User: The target is the urease accessory protein UreE from Alphaproteobacteria, possibly a single domain of it: MRRATEIVPAGSWPEGEAVASVTLAFDDRHRRRLRLIDDGGGEFLLDLADVARMNEGDGLRLEDGGIVQVRAAEEDVIDVRCRDLQATARVAWHIGNRHIPIQVLDDGGLRIRADHVIADMVSRLGAETEAKRAPFSPEPGAYAEGGGGGHHHDH

The starting design is a 69-residue minibinder: GESEMSEDEKFDRIIKKVKELAKKNGLNDKEARKFAKILFRIFYENDDIDAFEPVLRIVLRVFKRMKKQ

Computed backbone of the complex, before any changes:
Amino acid sequence: MRRATEIVPAGSWPEGEAVASVTLAFDDRHRRRLRLIDDGGGEFLLDLADVARMNEGDGLRLEDGGIVQVRAAEEDVIDVRCRDLQATARVAWHIGNRHIPIQVLDDGGLRIRADHVIADMVSRLGAETEAKRAPFSPEPGAYAEGGGGGHHHDH
Amino acid sequence: GESEMSEDEKFDRIIKKVKELAKKNGLNDKEARKFAKILFRIFYENDDIDAFEPVLRIVLRVFKRMKKQ
């Protein structure tokens, strides 16, 4: 089985040199070791020294010298928009304190993964929501997956 | 030393931290004051001073992107 041991950052390698691509949702782009299937159906092992984040356009260097290009998969997300900065900041505060990953959009809107409970909460705070399929690239360090958050209490 | 800070002292420390973060990220004094006022209102409304620093960075990113409009 082919093995990828290095991430080459987007922009630092010629895209025309990719031997394959792999399309990954957010949950599979922050890993150390994972069995993957490239977009052509070929299996390979991601096997990094340390946990790393893979971004759109990154290359995964195989031991044989080939590069597999990373593409961010479209996934179910909700875009959240408010009337002004104060309202957006309030919504971001409430989502972030639940350790839910947030992407800040170019226009200042927010993107989260689809979650009807959170969508209802932000709607009650006055936000407009739009469910759609899109890539999800949240801000680092503002979330916890599968339980266990940071402590919110002073010591 | 003191064993416990007053509520006002806790908010003052957070606002000072917020202004410092804003200036580190390229906001001038006027912009930093505007940003701090927005967060002060949120802190006061929620009585929650245990703000998670990544959340503050998210709100700062929102501020910067919305100010160019």

Where do they meet?

Model: The binder's second and third helices and the loop between them cover a target helix bearing Leu85, Gln86, Thr88, Ala89, Arg90 and Trp93. They also reach the strand around Val104 and nearby loops. Every residue discussed with a number above 69 is the target's; the rest are the binder's. All structures and outcomes here are computed from a predicted interface, with nothing measured in a lab.

User: The first candidate is Met66Trp. In the third helix, Met66 rests against target Asp84 and Leu85. What happens?

Model: Predicted affinity rises, and this becomes the working design. Trp66 keeps those partners, adds Thr88 and Gly108, and hydrogen-bonds to the Gly108 backbone. The broad indole ring probably helps by covering more surface while offering a hydrogen-bond donor.

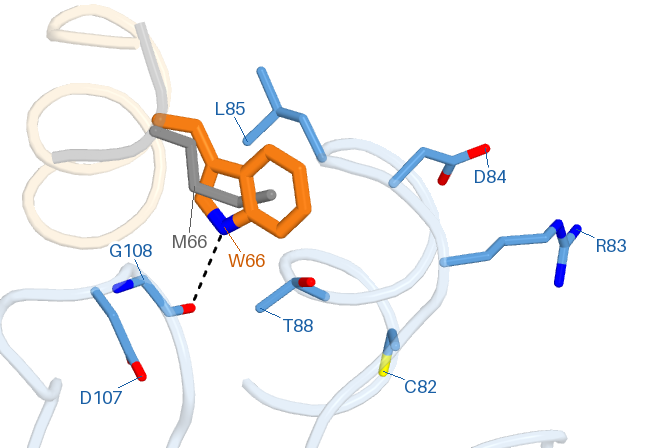
Met66Trp near Asp84, Leu85, Thr88 and Gly108, with the old side chain gray, the new one orange and target residues blue. In every panel, a dashed line is a polar contact in that particular model; some don't hold up in repeat predictions, and the text doesn't count them.

User: What about Trp66Lys, replacing the ring that spans Asp84, Leu85, Thr88 and Gly108?

Model: Computed binding goes down sharply. Lys66 touches only Gly108, loses the hydrogen bond and forms no salt bridge with Asp84. A thin, charged chain seems a poor substitute for the ring.

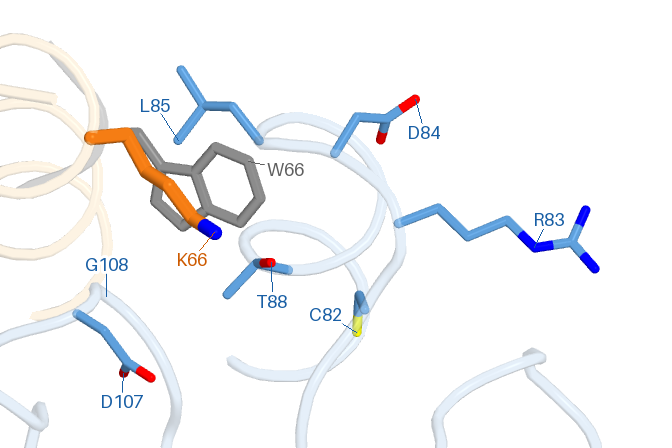
Trp66Lys beside Asp84, Leu85, Thr88 and Gly108.

User: Val62, on the same helix, sits against Thr88 and Val104. How does Val62Ala fare?

Model: It is a much poorer predicted binder. Ala62 only grazes its surroundings, which suggests that valine's branched side chain fills a space between the target's helix and strand.

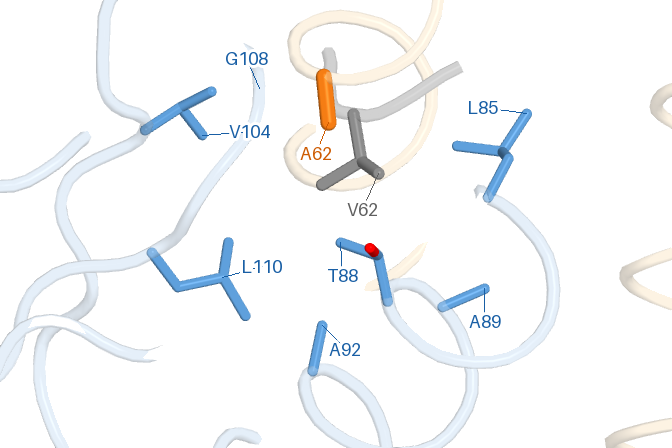
Val62Ala among Leu85, Thr88, Val104 and Gly108.

User: Pro54, in the binder's loop, lies on Gly141 and Ala142. What does Pro54Tyr do?

Model: Predicted affinity falls steeply. Tyr54 touches more of the target and hydrogen-bonds to the backbones of Ile102 and Glu139, but the binder shifts and Ile38 leaves Gln86. The local gains may come at the expense of the overall fit.

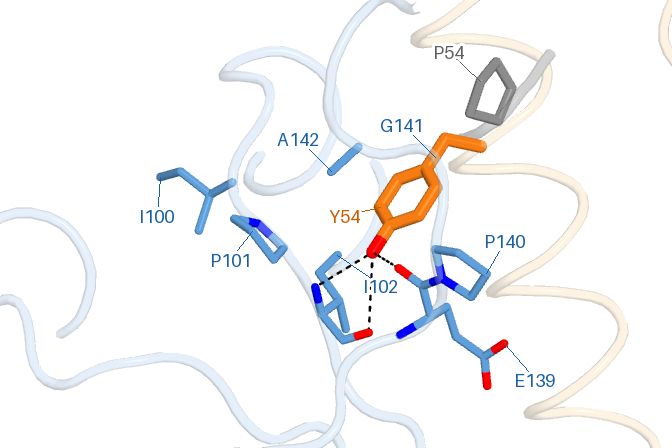
Pro54Tyr near Ile102, Glu139, Gly141 and Ala142.

User: In the second helix, Ile38 contacts Leu85 and Gln86, with a backbone hydrogen bond to the latter. And Ile38Tyr?

Model: That candidate is expected to be a far weaker binder. Tyr38 still touches Gln86 but gives up Leu85 and the hydrogen bond, and binder Arg41 also loses Gln86. The ring is probably too bulky to nestle here.

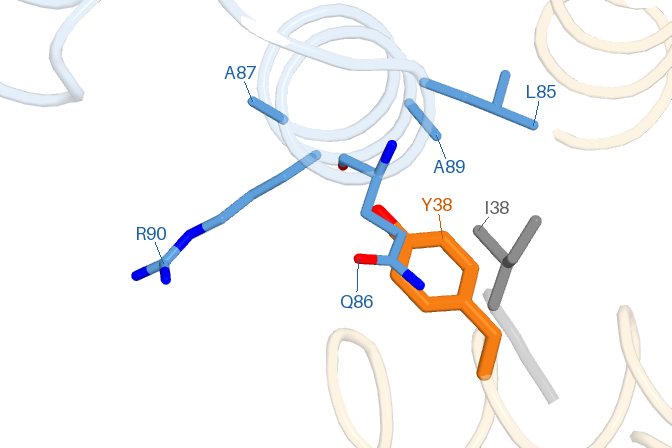
Ile38Tyr near Leu85 and Gln86, with the old binder overlaid on the new pose.

User: And Ile38Ala, shortening that same side chain on Leu85 and Gln86?

Model: Predicted affinity is much lower. Ala38 merely brushes Gln86. With both a larger and a smaller residue losing Leu85, isoleucine's size and hydrophobic shape appear well matched to this spot.

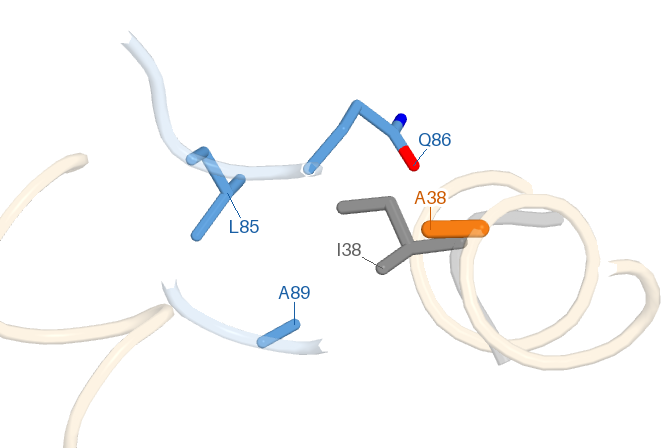
Ile38Ala beside Leu85, Gln86 and Ala89.

User: Asn46, further along that helix, leans on Trp93. What comes of Asn46His?

Model: Computed binding goes down. His46 keeps Trp93 and adds His94, so the contacts offer no clear explanation.

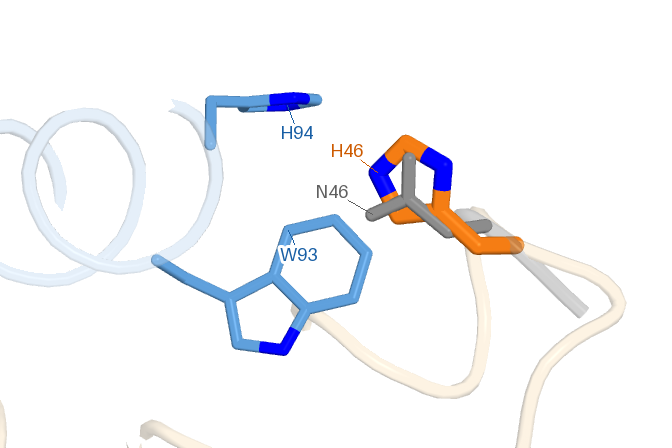
Asn46His next to Trp93 and His94.

User: How about Val62Phe, where valine meets Thr88 and Val104?

Model: Predicted affinity falls a long way. The binder has no reliable modelled placement, so new contacts cannot be described. A phenyl ring may simply overfill the space.

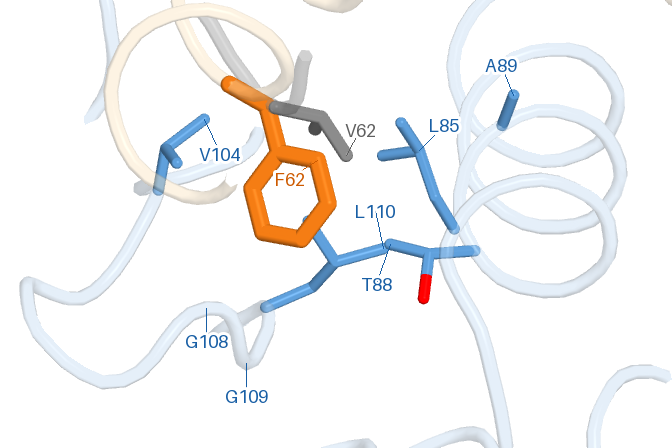
Val62Phe among Leu85, Thr88, Val104 and Leu110.

User: Val62Asn puts a polar group of similar size at that Thr88 and Val104 contact. What is the result?

Model: It is a far poorer predicted binder, again with an uncertain pose. Burying an amide is likely costly here. Together with alanine and phenylalanine, this suggests that both size and nonpolar character matter.

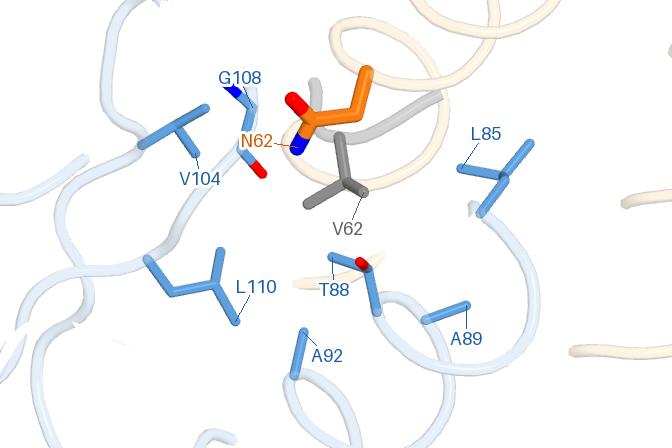
Val62Asn among Thr88, Ala92, Val104 and Leu110.

User: What if the asparagine on Trp93 changes through Asn46Arg?

Model: Predicted affinity is far lower. Arg46 still lies against Trp93, as arginine often does with aromatic rings, but finds no new partner. The contacts leave the drop unexplained.

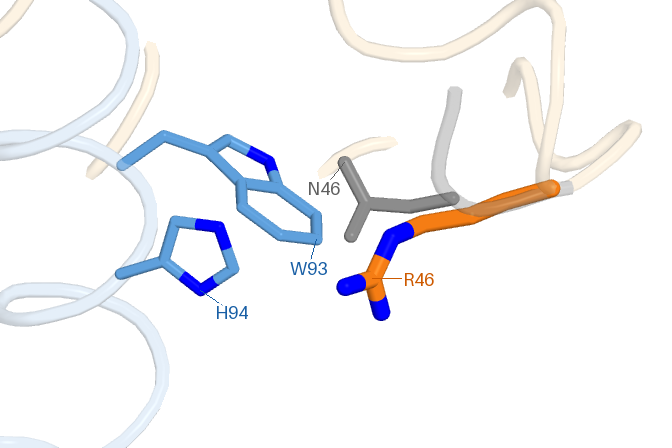
Asn46Arg beside Trp93 and His94.

User: And Pro54Thr, at the loop's contact with Gly141 and Ala142?

Model: Computed binding goes down markedly. Thr54 hydrogen-bonds to the Gly141 backbone but loses Ala142, while Ile38 stops packing against Gln86. Proline's rigidity may hold the loop in a shape that seats the whole binder.

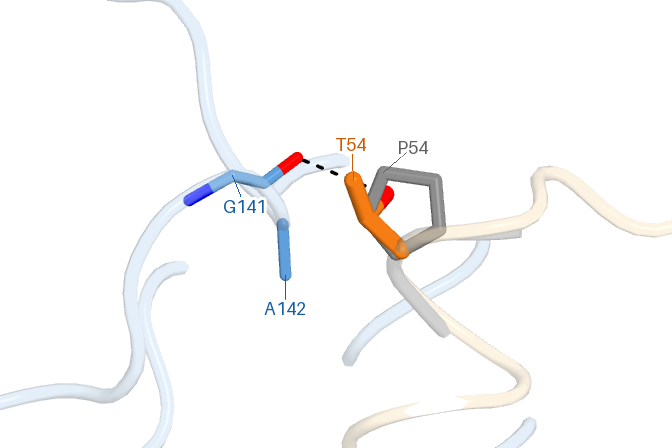
Pro54Thr beside Gly141 and Ala142.

User: Phe63, in the third helix, touches Leu85. How does Phe63Leu compare?

Model: It is expected to be a much weaker binder. Leu63 still reaches Leu85, but Ile38 loses both Leu85 and its hydrogen bond to Gln86, and Arg41 leaves Gln86. The phenyl ring may help position the neighboring helix.

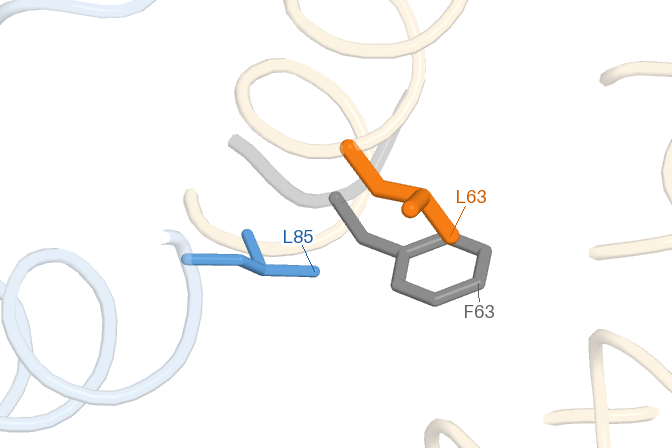
Phe63Leu against Leu85.

User: Phe43, in the second helix, lies against Trp93. What does Phe43Gly do?

Model: Predicted affinity is higher, making this the working design. Gly43 has no lasting target contact, but the backbone of binder Ala51 now hydrogen-bonds to Trp93. Removing the ring may let the loop settle against that tryptophan, apparently outweighing losses such as Ile38's hydrogen bond to Gln86 and Ile42's contact with Arg90.

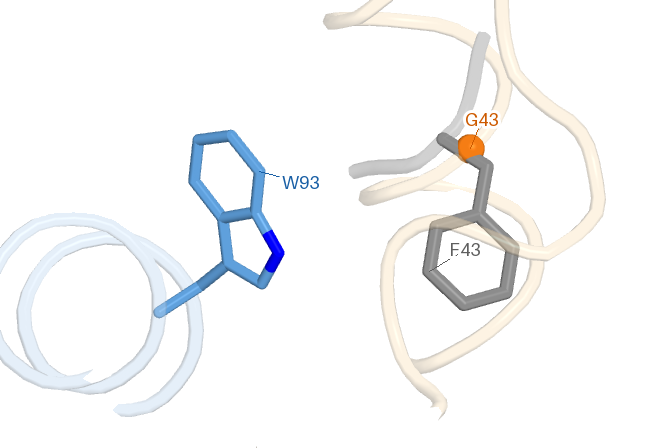
Phe43Gly near Trp93.

User: In this working design, Pro54 just skims Tyr143. What about Pro54His?

Model: Predicted affinity falls heavily. His54 contacts Gly141 and Ala142, but Ala51 comes off Trp93 and Ile38 off Gln86. As with tyrosine and threonine, the likely cost is losing proline's constraint on the loop.

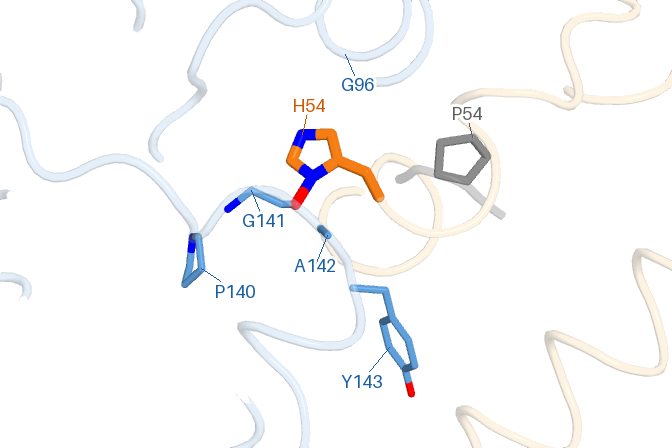
Pro54His near Gly141, Ala142 and Tyr143.

User: Tyr44, in the second helix, makes no consistent target contact. How does Tyr44Leu turn out?

Model: It is a much poorer predicted binder. Leu44 also stays clear of the target, yet contacts rearrange elsewhere, and Ala51 loses Trp93. The effect is presumably indirect, perhaps through the binder's own packing.

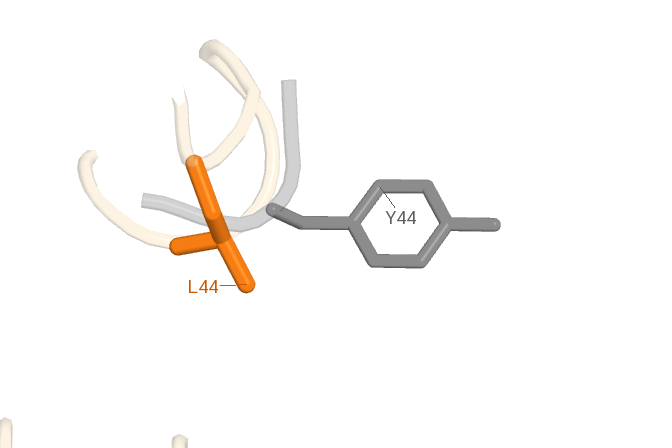
Tyr44Leu, with no target residue close enough to draw.

User: Arg65, in the third helix, touches Gly108, forms a salt bridge with Asp106 and hydrogen-bonds to the Leu105 backbone. What follows from Arg65Ile?

Model: Computed binding goes down substantially. Ile65 makes only glancing contact from Val104 to Gly108, and Ala51's hydrogen bond disappears too. This acidic patch and its exposed backbone seem to need arginine's reach, charge and hydrogen-bond donors.

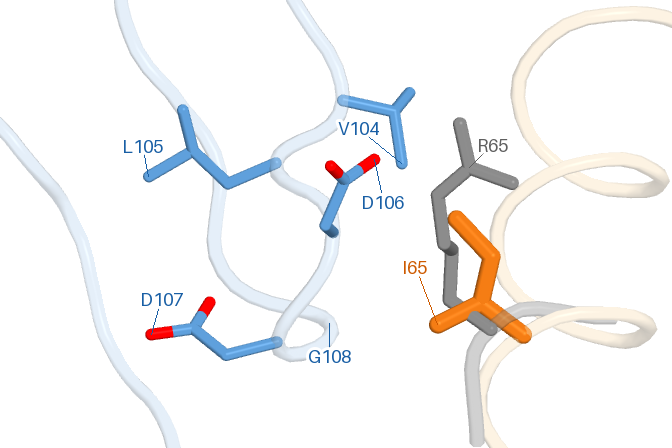
Arg65Ile beside Val104, Leu105, Asp106, Asp107 and Gly108.

User: And Asn46Gln, lengthening the amide side chain that rests on Trp93?

Model: Predicted affinity is much lower. Gln46 keeps Trp93 and gains a hydrogen bond to Asn97, but Ala51 loses its hold on Trp93. Every replacement tried here is larger than asparagine, so crowding is a plausible, though unproven, cause.

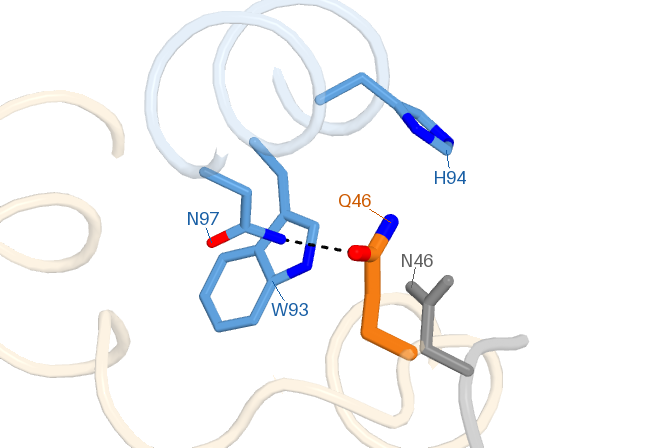
Asn46Gln near Trp93, His94 and Asn97.

User: Which design is best overall?

Model: Phe43Gly/Met66Trp has a confidently modelled interface and is expected to be a far stronger binder than the starting design: GESEMSEDEKFDRIIKKVKELAKKNGLNDKEARKFAKILFRIGYENDDIDAFEPVLRIVLRVFKRWKKQ

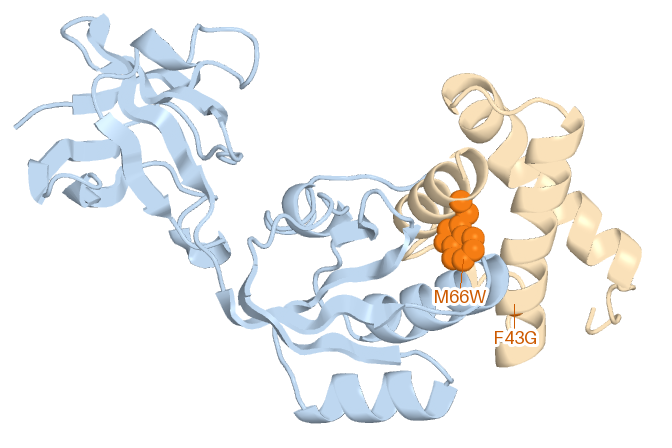
The final complex, with the target pale blue, the binder pale orange and the changed side chains as orange spheres.

User: So what does this target want from a binder?

Model: The predictions favor closely fitted hydrophobic residues around the target's Leu85, Thr88 and Val104: isoleucine at binder position 38, valine at 62, phenylalanine at 63, and tryptophan at 66, which also bonds to the Gly108 backbone. Around Trp93, they favor glycine over phenylalanine at 43 and a compact asparagine at 46, with Ala51 lying against the indole. Pro54 and Tyr44 are worth keeping, probably for the binder's shape.

At the edges, they favor arginine at 65, facing Asp106. Binder Glu45 pairs with Arg90 and Arg61 with Glu139, while Ile42, Val55 and Ile58 add hydrophobic contact, though no candidate tests those positions.

The predictions argue against shrinking or enlarging 38 and 62, putting a polar group at 62 or lysine at 66, enlarging 46, and removing the charge at 65. An extra hydrogen bond is not enough by itself: at 46 and 54, new ones accompany lost contacts elsewhere and lower predicted affinity.